Side-chain changes in a minibinder for an Mth938-like domain

The target, an Mth938-like domain-containing protein from Rhodospirillales: MADSEPRAPAAGVPQVIQSYGGGGFRVAGQRHKGSLILHPRRAEPWPVAAGSDISLESLKGLLARDNAVEMLLVGCGPRFLAPPKDIAQAVRAAGAGLEWMTTAAACRTWNLLLVDERAVIAALIAVE

The starting binder, 63 residues long: SIAEEILSPEFIQKLLNDAKKNWKEGKGYMSKELLRIIYRVLKKFMPDNPEAIEIRKKIKKVI

Predicted starting complex, target first:
Amino acid sequence: MADSEPRAPAAGVPQVIQSYGGGGFRVAGQRHKGSLILHPRRAEPWPVAAGSDISLESLKGLLARDNAVEMLLVGCGPRFLAPPKDIAQAVRAAGAGLEWMTTAAACRTWNLLLVDERAVIAALIAVE
Amino acid sequence: SIAEEILSPEFIQKLLNDAKKNWKEGKGYMSKELLRIIYRVLKKFMPDNPEAIEIRKKIKKVI
Repeated sequence: MADSEPRAPAAGVPQVIQSYGGGGFRVAGQRHKGSLILHPRRAEPWPVAAGSDISLESLKGLLARDNAVEMLLVGCGPRFLAPPKDIAQAVRAAGAGLEWMTTAAACRTWNLLLVDERAVIAALIAVE
Repeated sequence: SIAEEILSPEFIQKLLNDAKKNWKEGKGYMSKELLRIIYRVLKKFMPDNPEAIEIRKKIKKVI
């Protein structure tokens, strides 16, 4: 009889970012290797290694009507890169706001939005 | 609490620095919604800091 469950995601703790670096994140007491997607109460891997690899395809599932996203927060890596126009247009077409910044700023912004009880989704490129 | 852990003096200083960059390159890129949140945090935790006062005034002009 093992602990048969990883932590149940839907009723889980708020996904507060405690640290970033070393190619990952520590969120709500758990370490995550690689880039990460955060919902307020769950996390999932984001298989995108670098900011230059961010594509609309890598993000469009987050904009599905079922998620009802009000703001998509993107941490694009260690240095700012402008968001591709197709991504900005798709986020606007979904009725959401887009915040696009370095990963470090995004981690601060995510925690701030979470403390203010905002319903956002973050997509964060891991940094060293 | 989580809020106290997140909203440390170092965190708030970095938030102020991020807000200062908003206008360094022209019209600013931060949304009004984000700026409103930053305004509230700076007013609560840095009410008398001269740089934070200046940034709050700039935010007020655009929100």

The site centres on the target's helical stretch from Ala105 to Asp116, beside the strand from Leu98 to Met101. Initially, binder Ile6, Leu15, Leu34 and Ile37 supply hydrophobic contacts, while Asp18, Glu33 and Arg40 pair with target Arg108, Arg118 and Asp116, respectively. Nothing here has been made or tested; structures and outcomes are all computed.

Each candidate is built on and compared with the template, meaning the best design so far. Changes are always in the binder, and residues numbered above 63 are always the target's.

With p.Ile2Leu/p.Glu33Lys, the binder is predicted to hold the target more firmly. Ile2 only grazes target Val16, whereas Leu2 lies against target Pro14, Val16, Leu114 and Val115, plausibly burying more hydrophobic surface. Lys33 gives up the salt bridge to Arg118, keeps Met71 and reaches the oppositely charged Glu70. Either change could be responsible, and both enter the template.

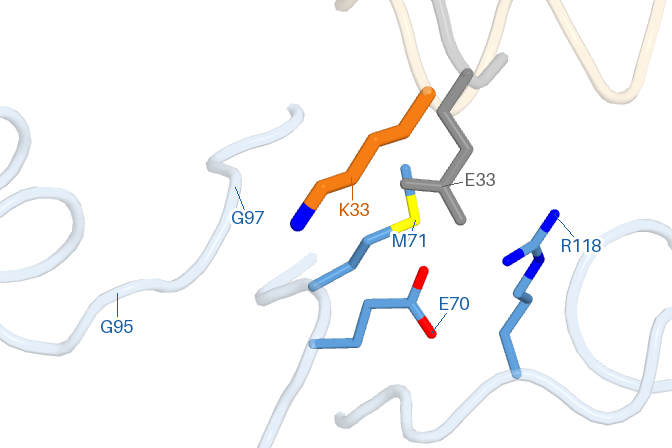
p.Glu33Lys near target Glu70, Met71 and Arg118, with the old side chain gray, the new one orange and target residues blue. In every panel, a dashed line is a polar contact in that particular model; the description keeps to bonds found in a majority of the models.

The p.Phe11Glu/p.Leu15Phe/p.Leu34Ile variant sharply reduces modelled affinity. Originally Phe11 and Leu15 cover Leu112, and Leu34 rests on Glu99 and Thr109. The variant cannot be placed reliably, so I can only suspect that adding a charge and reshaping two hydrophobic side chains spoils the fit.

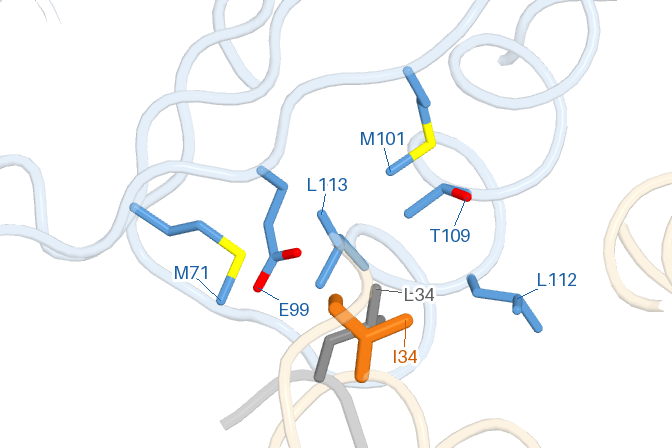
p.Leu34Ile among target Met71, Glu99, Thr109, Leu112 and Leu113.

p.Lys14Gly/p.Lys24Asp/p.Lys27Glu is strongly favorable for predicted binding and becomes the template. Lys14 sits against the like-charged Arg108; glycine removes that side chain and hydrogen-bonds to the arginine through its backbone. Glu27 gains contact with Phe80, while position 24 stays off the target. Binder Tyr29 also forms a backbone-to-backbone hydrogen bond with Trp100. Relief of repulsion may contribute, but no change is isolated.

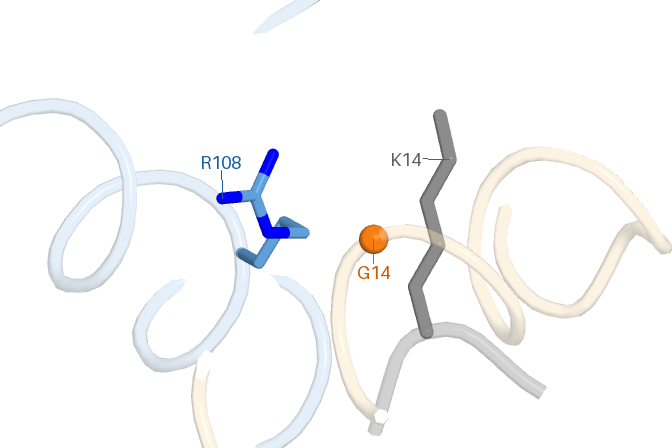
p.Lys14Gly beside target Arg108.

I'd call p.Asp18Asn a heavy loser for predicted binding. Asparagine is similar in size and still touches Ala105, but being neutral it cannot keep the salt bridge to Arg108. The hydrogen bond from binder Gly14 goes too, suggesting that the carboxylate holds the arginine in place for both interactions.

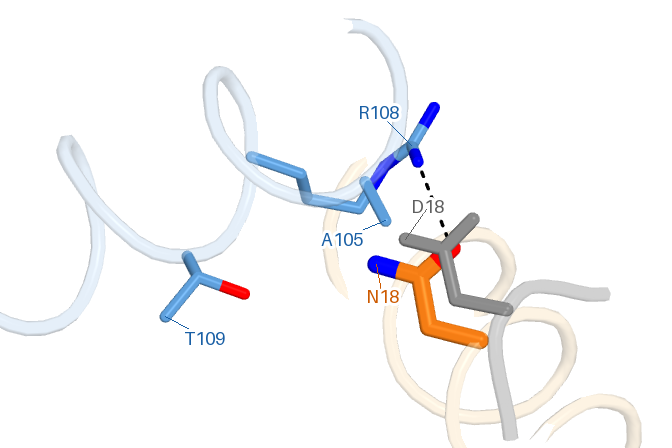
p.Asp18Asn with target Ala105, Arg108 and Thr109.

In the presence of p.Phe11Met/p.Tyr29Gln/p.Ile38Val, modelled binding appears greatly diminished. Met11 preserves the contacts with Arg108 and Leu112, but the shorter Val38 scarcely reaches Leu112. Gln29 only brushes Glu99, losing tyrosine's packing on Pro83, Leu98 and Trp100 along with the backbone hydrogen bond. A polar side chain probably suits that hydrophobic patch poorly.

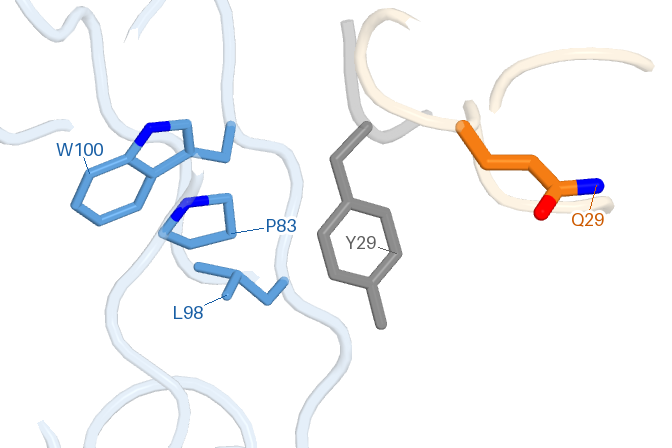
p.Tyr29Gln near target Pro83, Leu98 and Trp100.

With p.Leu7Phe, the binder is expected to grip more firmly. Leu7 has no lasting target contact, whereas the larger ring reaches Val115, and binder Leu2 regains that valine too. Better burial of Val115 is the likely benefit, and Phe7 joins the template.

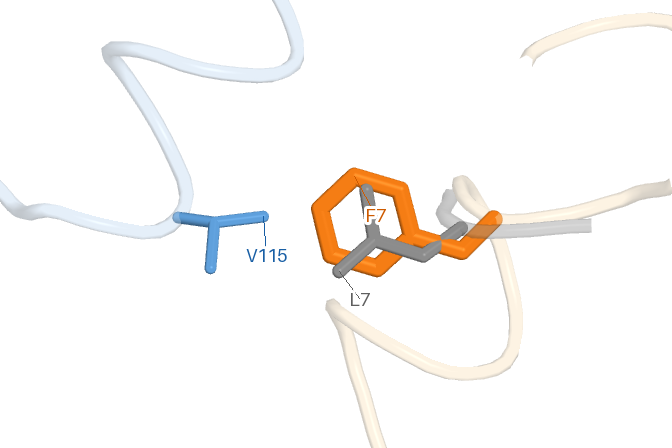
p.Leu7Phe beside target Val115.

The p.Leu2Val/p.Ile6Leu/p.Glu27Met variant is strongly affinity-reducing in the model. Val2 keeps only faint contact with leucine's hydrophobic patch, and Leu6 trades target Val16 for Val115, which binder Phe7 loses. Met27 still meets Phe80. Reach and shape seem to matter here, beyond simply being hydrophobic.

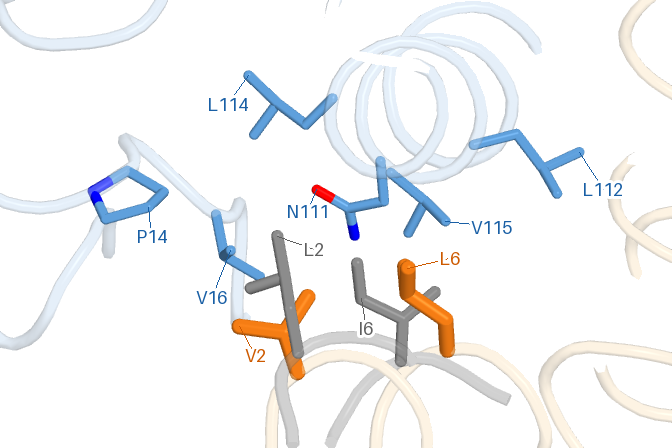
p.Leu2Val/p.Ile6Leu near target Pro14, Val16, Asn111, Leu114 and Val115.

p.Leu2Ile/p.Asp18Asn/p.Gly28Asp is very unfavorable for computed binding. The binder shifts, with Ile2 leaving target Val16 and Val115 for Glu117, and Asp28 losing glycine's light touch on Phe80 and Trp100. Asn18 again forfeits the Arg108 salt bridge, a change already costly by itself.

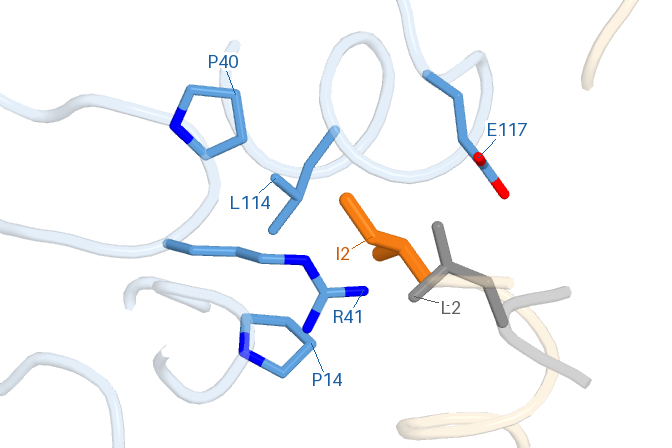
p.Leu2Ile near target Pro14, Leu114 and Glu117, with the old binder overlaid on the new pose.

I'd call p.Met30Tyr roughly neutral for predicted binding. Both side chains lie against Met101, so the ring apparently does the same job as methionine, although binder Leu34 loses Met71. The template keeps Met30.

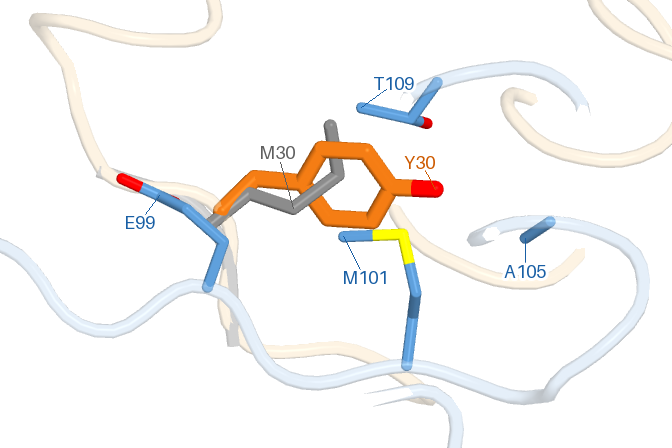
p.Met30Tyr with target Glu99, Met101, Ala105 and Thr109.

In the presence of p.Ala3Ser/p.Ile6Lys/p.Gly28Lys, computed binding appears much weaker. The pose moves, and none of the new residues keeps a steady contact. Ala3 and Gly28 have little to lose, but Ile6 normally covers target Val16 and Asn111, so a charge in that hydrophobic position is my main suspect.

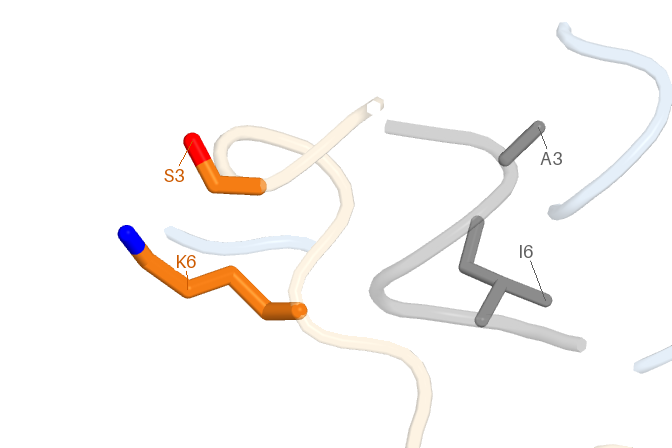
p.Ile6Lys and p.Ala3Ser, with the old binder overlaid on the new pose.

With p.Leu16Ile/p.Phe45Tyr/p.Asn49Asp, the binder is predicted to hold about as firmly. Binder positions 16 and 49 remain off the interface. Tyr45 loses phenylalanine's contact with Val115, perhaps offset by gains such as binder Phe7 reaching Leu112. The template stays unchanged.

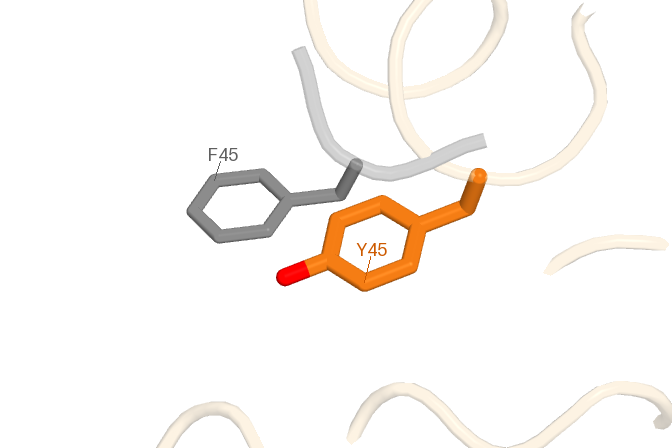
p.Phe45Tyr, with the old binder overlaid on the new pose.

The p.Leu2Glu/p.Tyr29Ser variant lowers expected affinity substantially. Glu2 abandons the patch around Leu114 and Val115, while Ser29 merely skims Glu99 and Trp100, without the backbone hydrogen bond. Both changes put polar groups where hydrophobic packing is apparently needed.

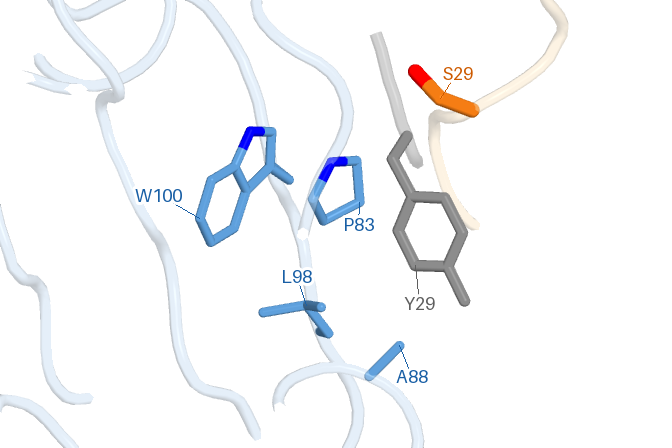
p.Tyr29Ser near target Pro83, Ala88, Leu98 and Trp100.

p.Ala3Met/p.Leu34Ala/p.Ile38Asp is highly unfavorable for modelled binding, and no dependable pose emerges. In the template, Ala3 is peripheral, Leu34 nestles among Met71, Glu99, Thr109 and Leu113, and Ile38 covers Leu112. Alanine would presumably leave a cavity, and aspartate would set a charge against leucine.

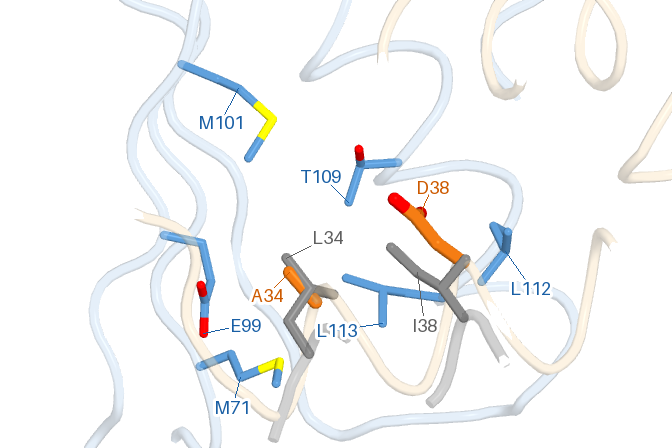
p.Leu34Ala/p.Ile38Asp, overlaid on the earlier pose near target Met71, Thr109, Leu112 and Leu113.

I'd call p.Ala3Met/p.Glu27Asp/p.Arg40Ala a loser by a wide predicted margin. Met3 packs against Val115, but binder Leu2 loses most of its contacts and the shorter Asp27 misses Phe80. Ala40 removes arginine's close approach to the like-charged Arg118, but also its salt bridge to Asp116. Any of these losses could matter.

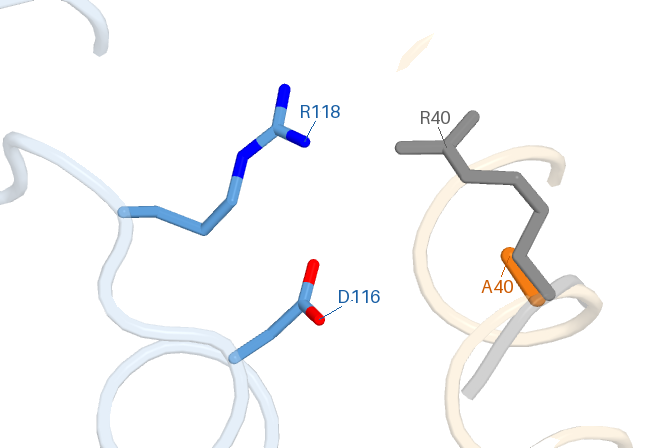
p.Arg40Ala near target Asp116 and Arg118.

In the presence of p.Tyr29Ile/p.Met30Tyr/p.Lys32Pro, predicted binding appears enhanced, and all three enter the template. Ile29 drops Leu98 but retains Pro83, Trp100 and the backbone hydrogen bond, so an aromatic ring seems unnecessary there. Tyr30, neutral on its own, stays on Met101. Pro32, like the lysine, has no steady contact, though it might stiffen the start of the third helix. Binder Phe7 and Leu15 gain Leu112, but the credit cannot be divided.

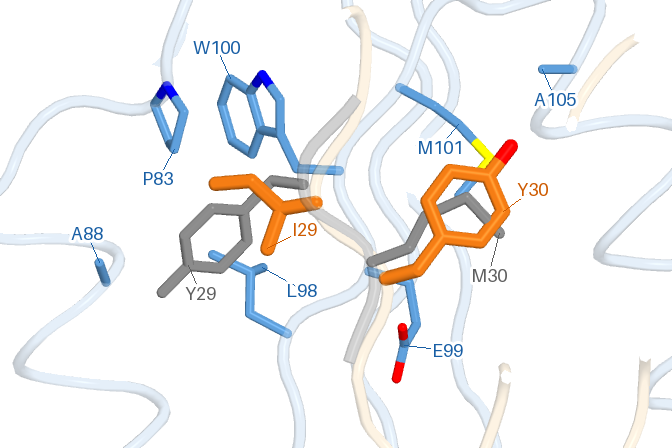
p.Tyr29Ile/p.Met30Tyr with target Pro83, Leu98, Trp100 and Met101.

With p.Gly14His/p.Ser31His, the modelled hold is far weaker. His14 replaces the backbone hydrogen bond to Arg108 with side-chain packing. His31 touches Gly97 and keeps its backbone bond to Glu99, but loses the one from serine's hydroxyl. Small residues seem to suit these close polar contacts.

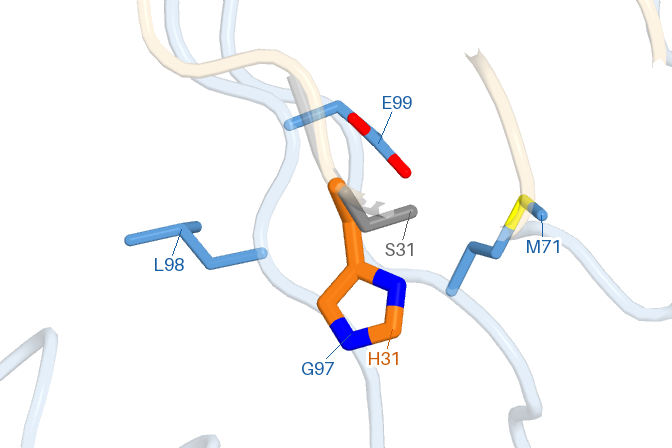
p.Ser31His near target Gly97, Leu98 and Glu99.

The p.Gly14Leu/p.Tyr30Thr/p.Ile37Val variant brings a large drop in computed affinity. Leu14 also packs against Arg108 without glycine's hydrogen bond. Thr30 exchanges Met101 packing for a backbone bond to Glu99, and Val37 keeps Leu112 and Asp116 but falls short of Arg118. The new bond apparently cannot cover these losses.

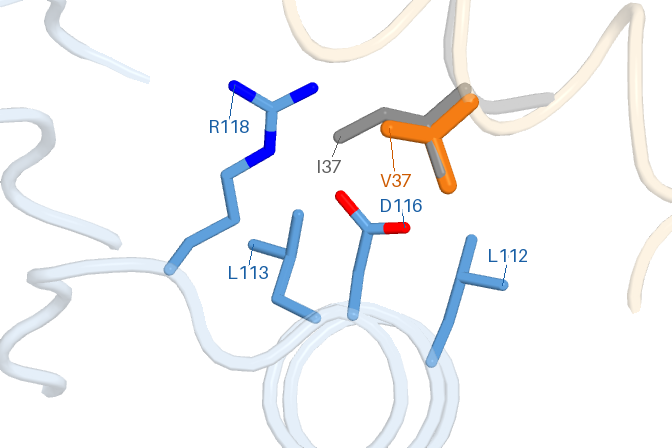
p.Ile37Val with target Leu112, Leu113, Asp116 and Arg118.

p.Ile6Val/p.Leu34Ile is strongly unfavorable for predicted binding. Both positions keep the same partners, so their contacts don't explain the result. Elsewhere, binder Asp18 loses Ala105, Glu27 loses Phe80 and Ile29 loses Pro83, which may mean that altered side-chain shape changes how the binder sits.

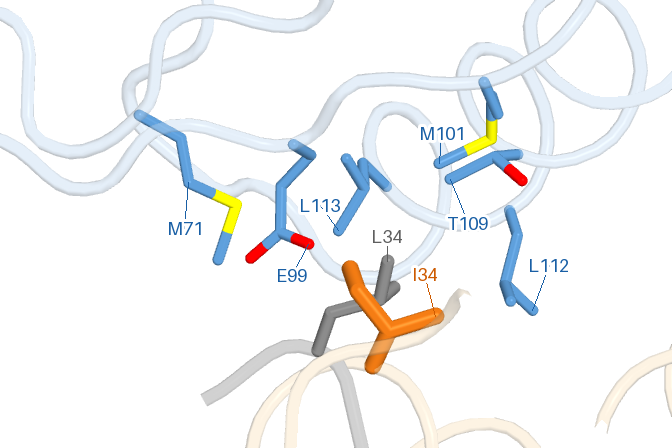
p.Leu34Ile with target Glu99, Thr109 and Leu113.

The best design overall carries p.Ile2Leu/p.Leu7Phe/p.Lys14Gly/p.Lys24Asp/p.Lys27Glu/p.Tyr29Ile/p.Met30Tyr/p.Lys32Pro/p.Glu33Lys. It has a confidently modelled interface and is predicted to bind far better than the start.

Its sequence: SLAEEIFSPEFIQGLLNDAKKNWDEGEGIYSPKLLRIIYRVLKKFMPDNPEAIEIRKKIKKVI

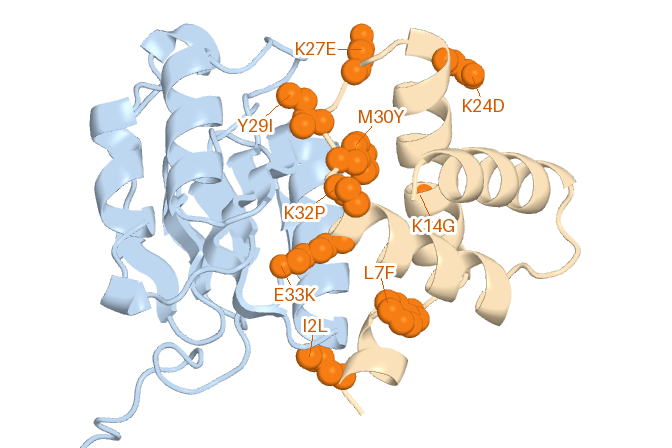
The final complex, with the target pale blue, the binder pale orange and side chains that differ from the start as orange spheres.

For this target, the predictions favor hydrophobic cover over Leu112 to Val115, supplied by binder Leu2, Ile6, Phe7, Phe11, Leu15, Leu34 and Ile37. At target Arg108, they favor an acidic residue at binder position 18 with glycine at 14. Along the target's strand, they favor a hydrophobic residue at binder position 29, methionine or tyrosine at 30, and serine at 31 to bond with Glu99. Binder Lys33 and Arg40 complement Glu70 and Asp116, and Glu27 reaches Phe80.

Only the benefit of Phe7, the value of Asp18 and the tolerance at position 30 rest on single changes. With that caveat, the predictions argue against neutralizing Asp18, adding bulk at binder positions 14 or 31, putting strongly polar or charged residues at 2, 6, 11, 29 or 38, and shortening or rebranching the hydrophobic side chains at 2, 6 and 34.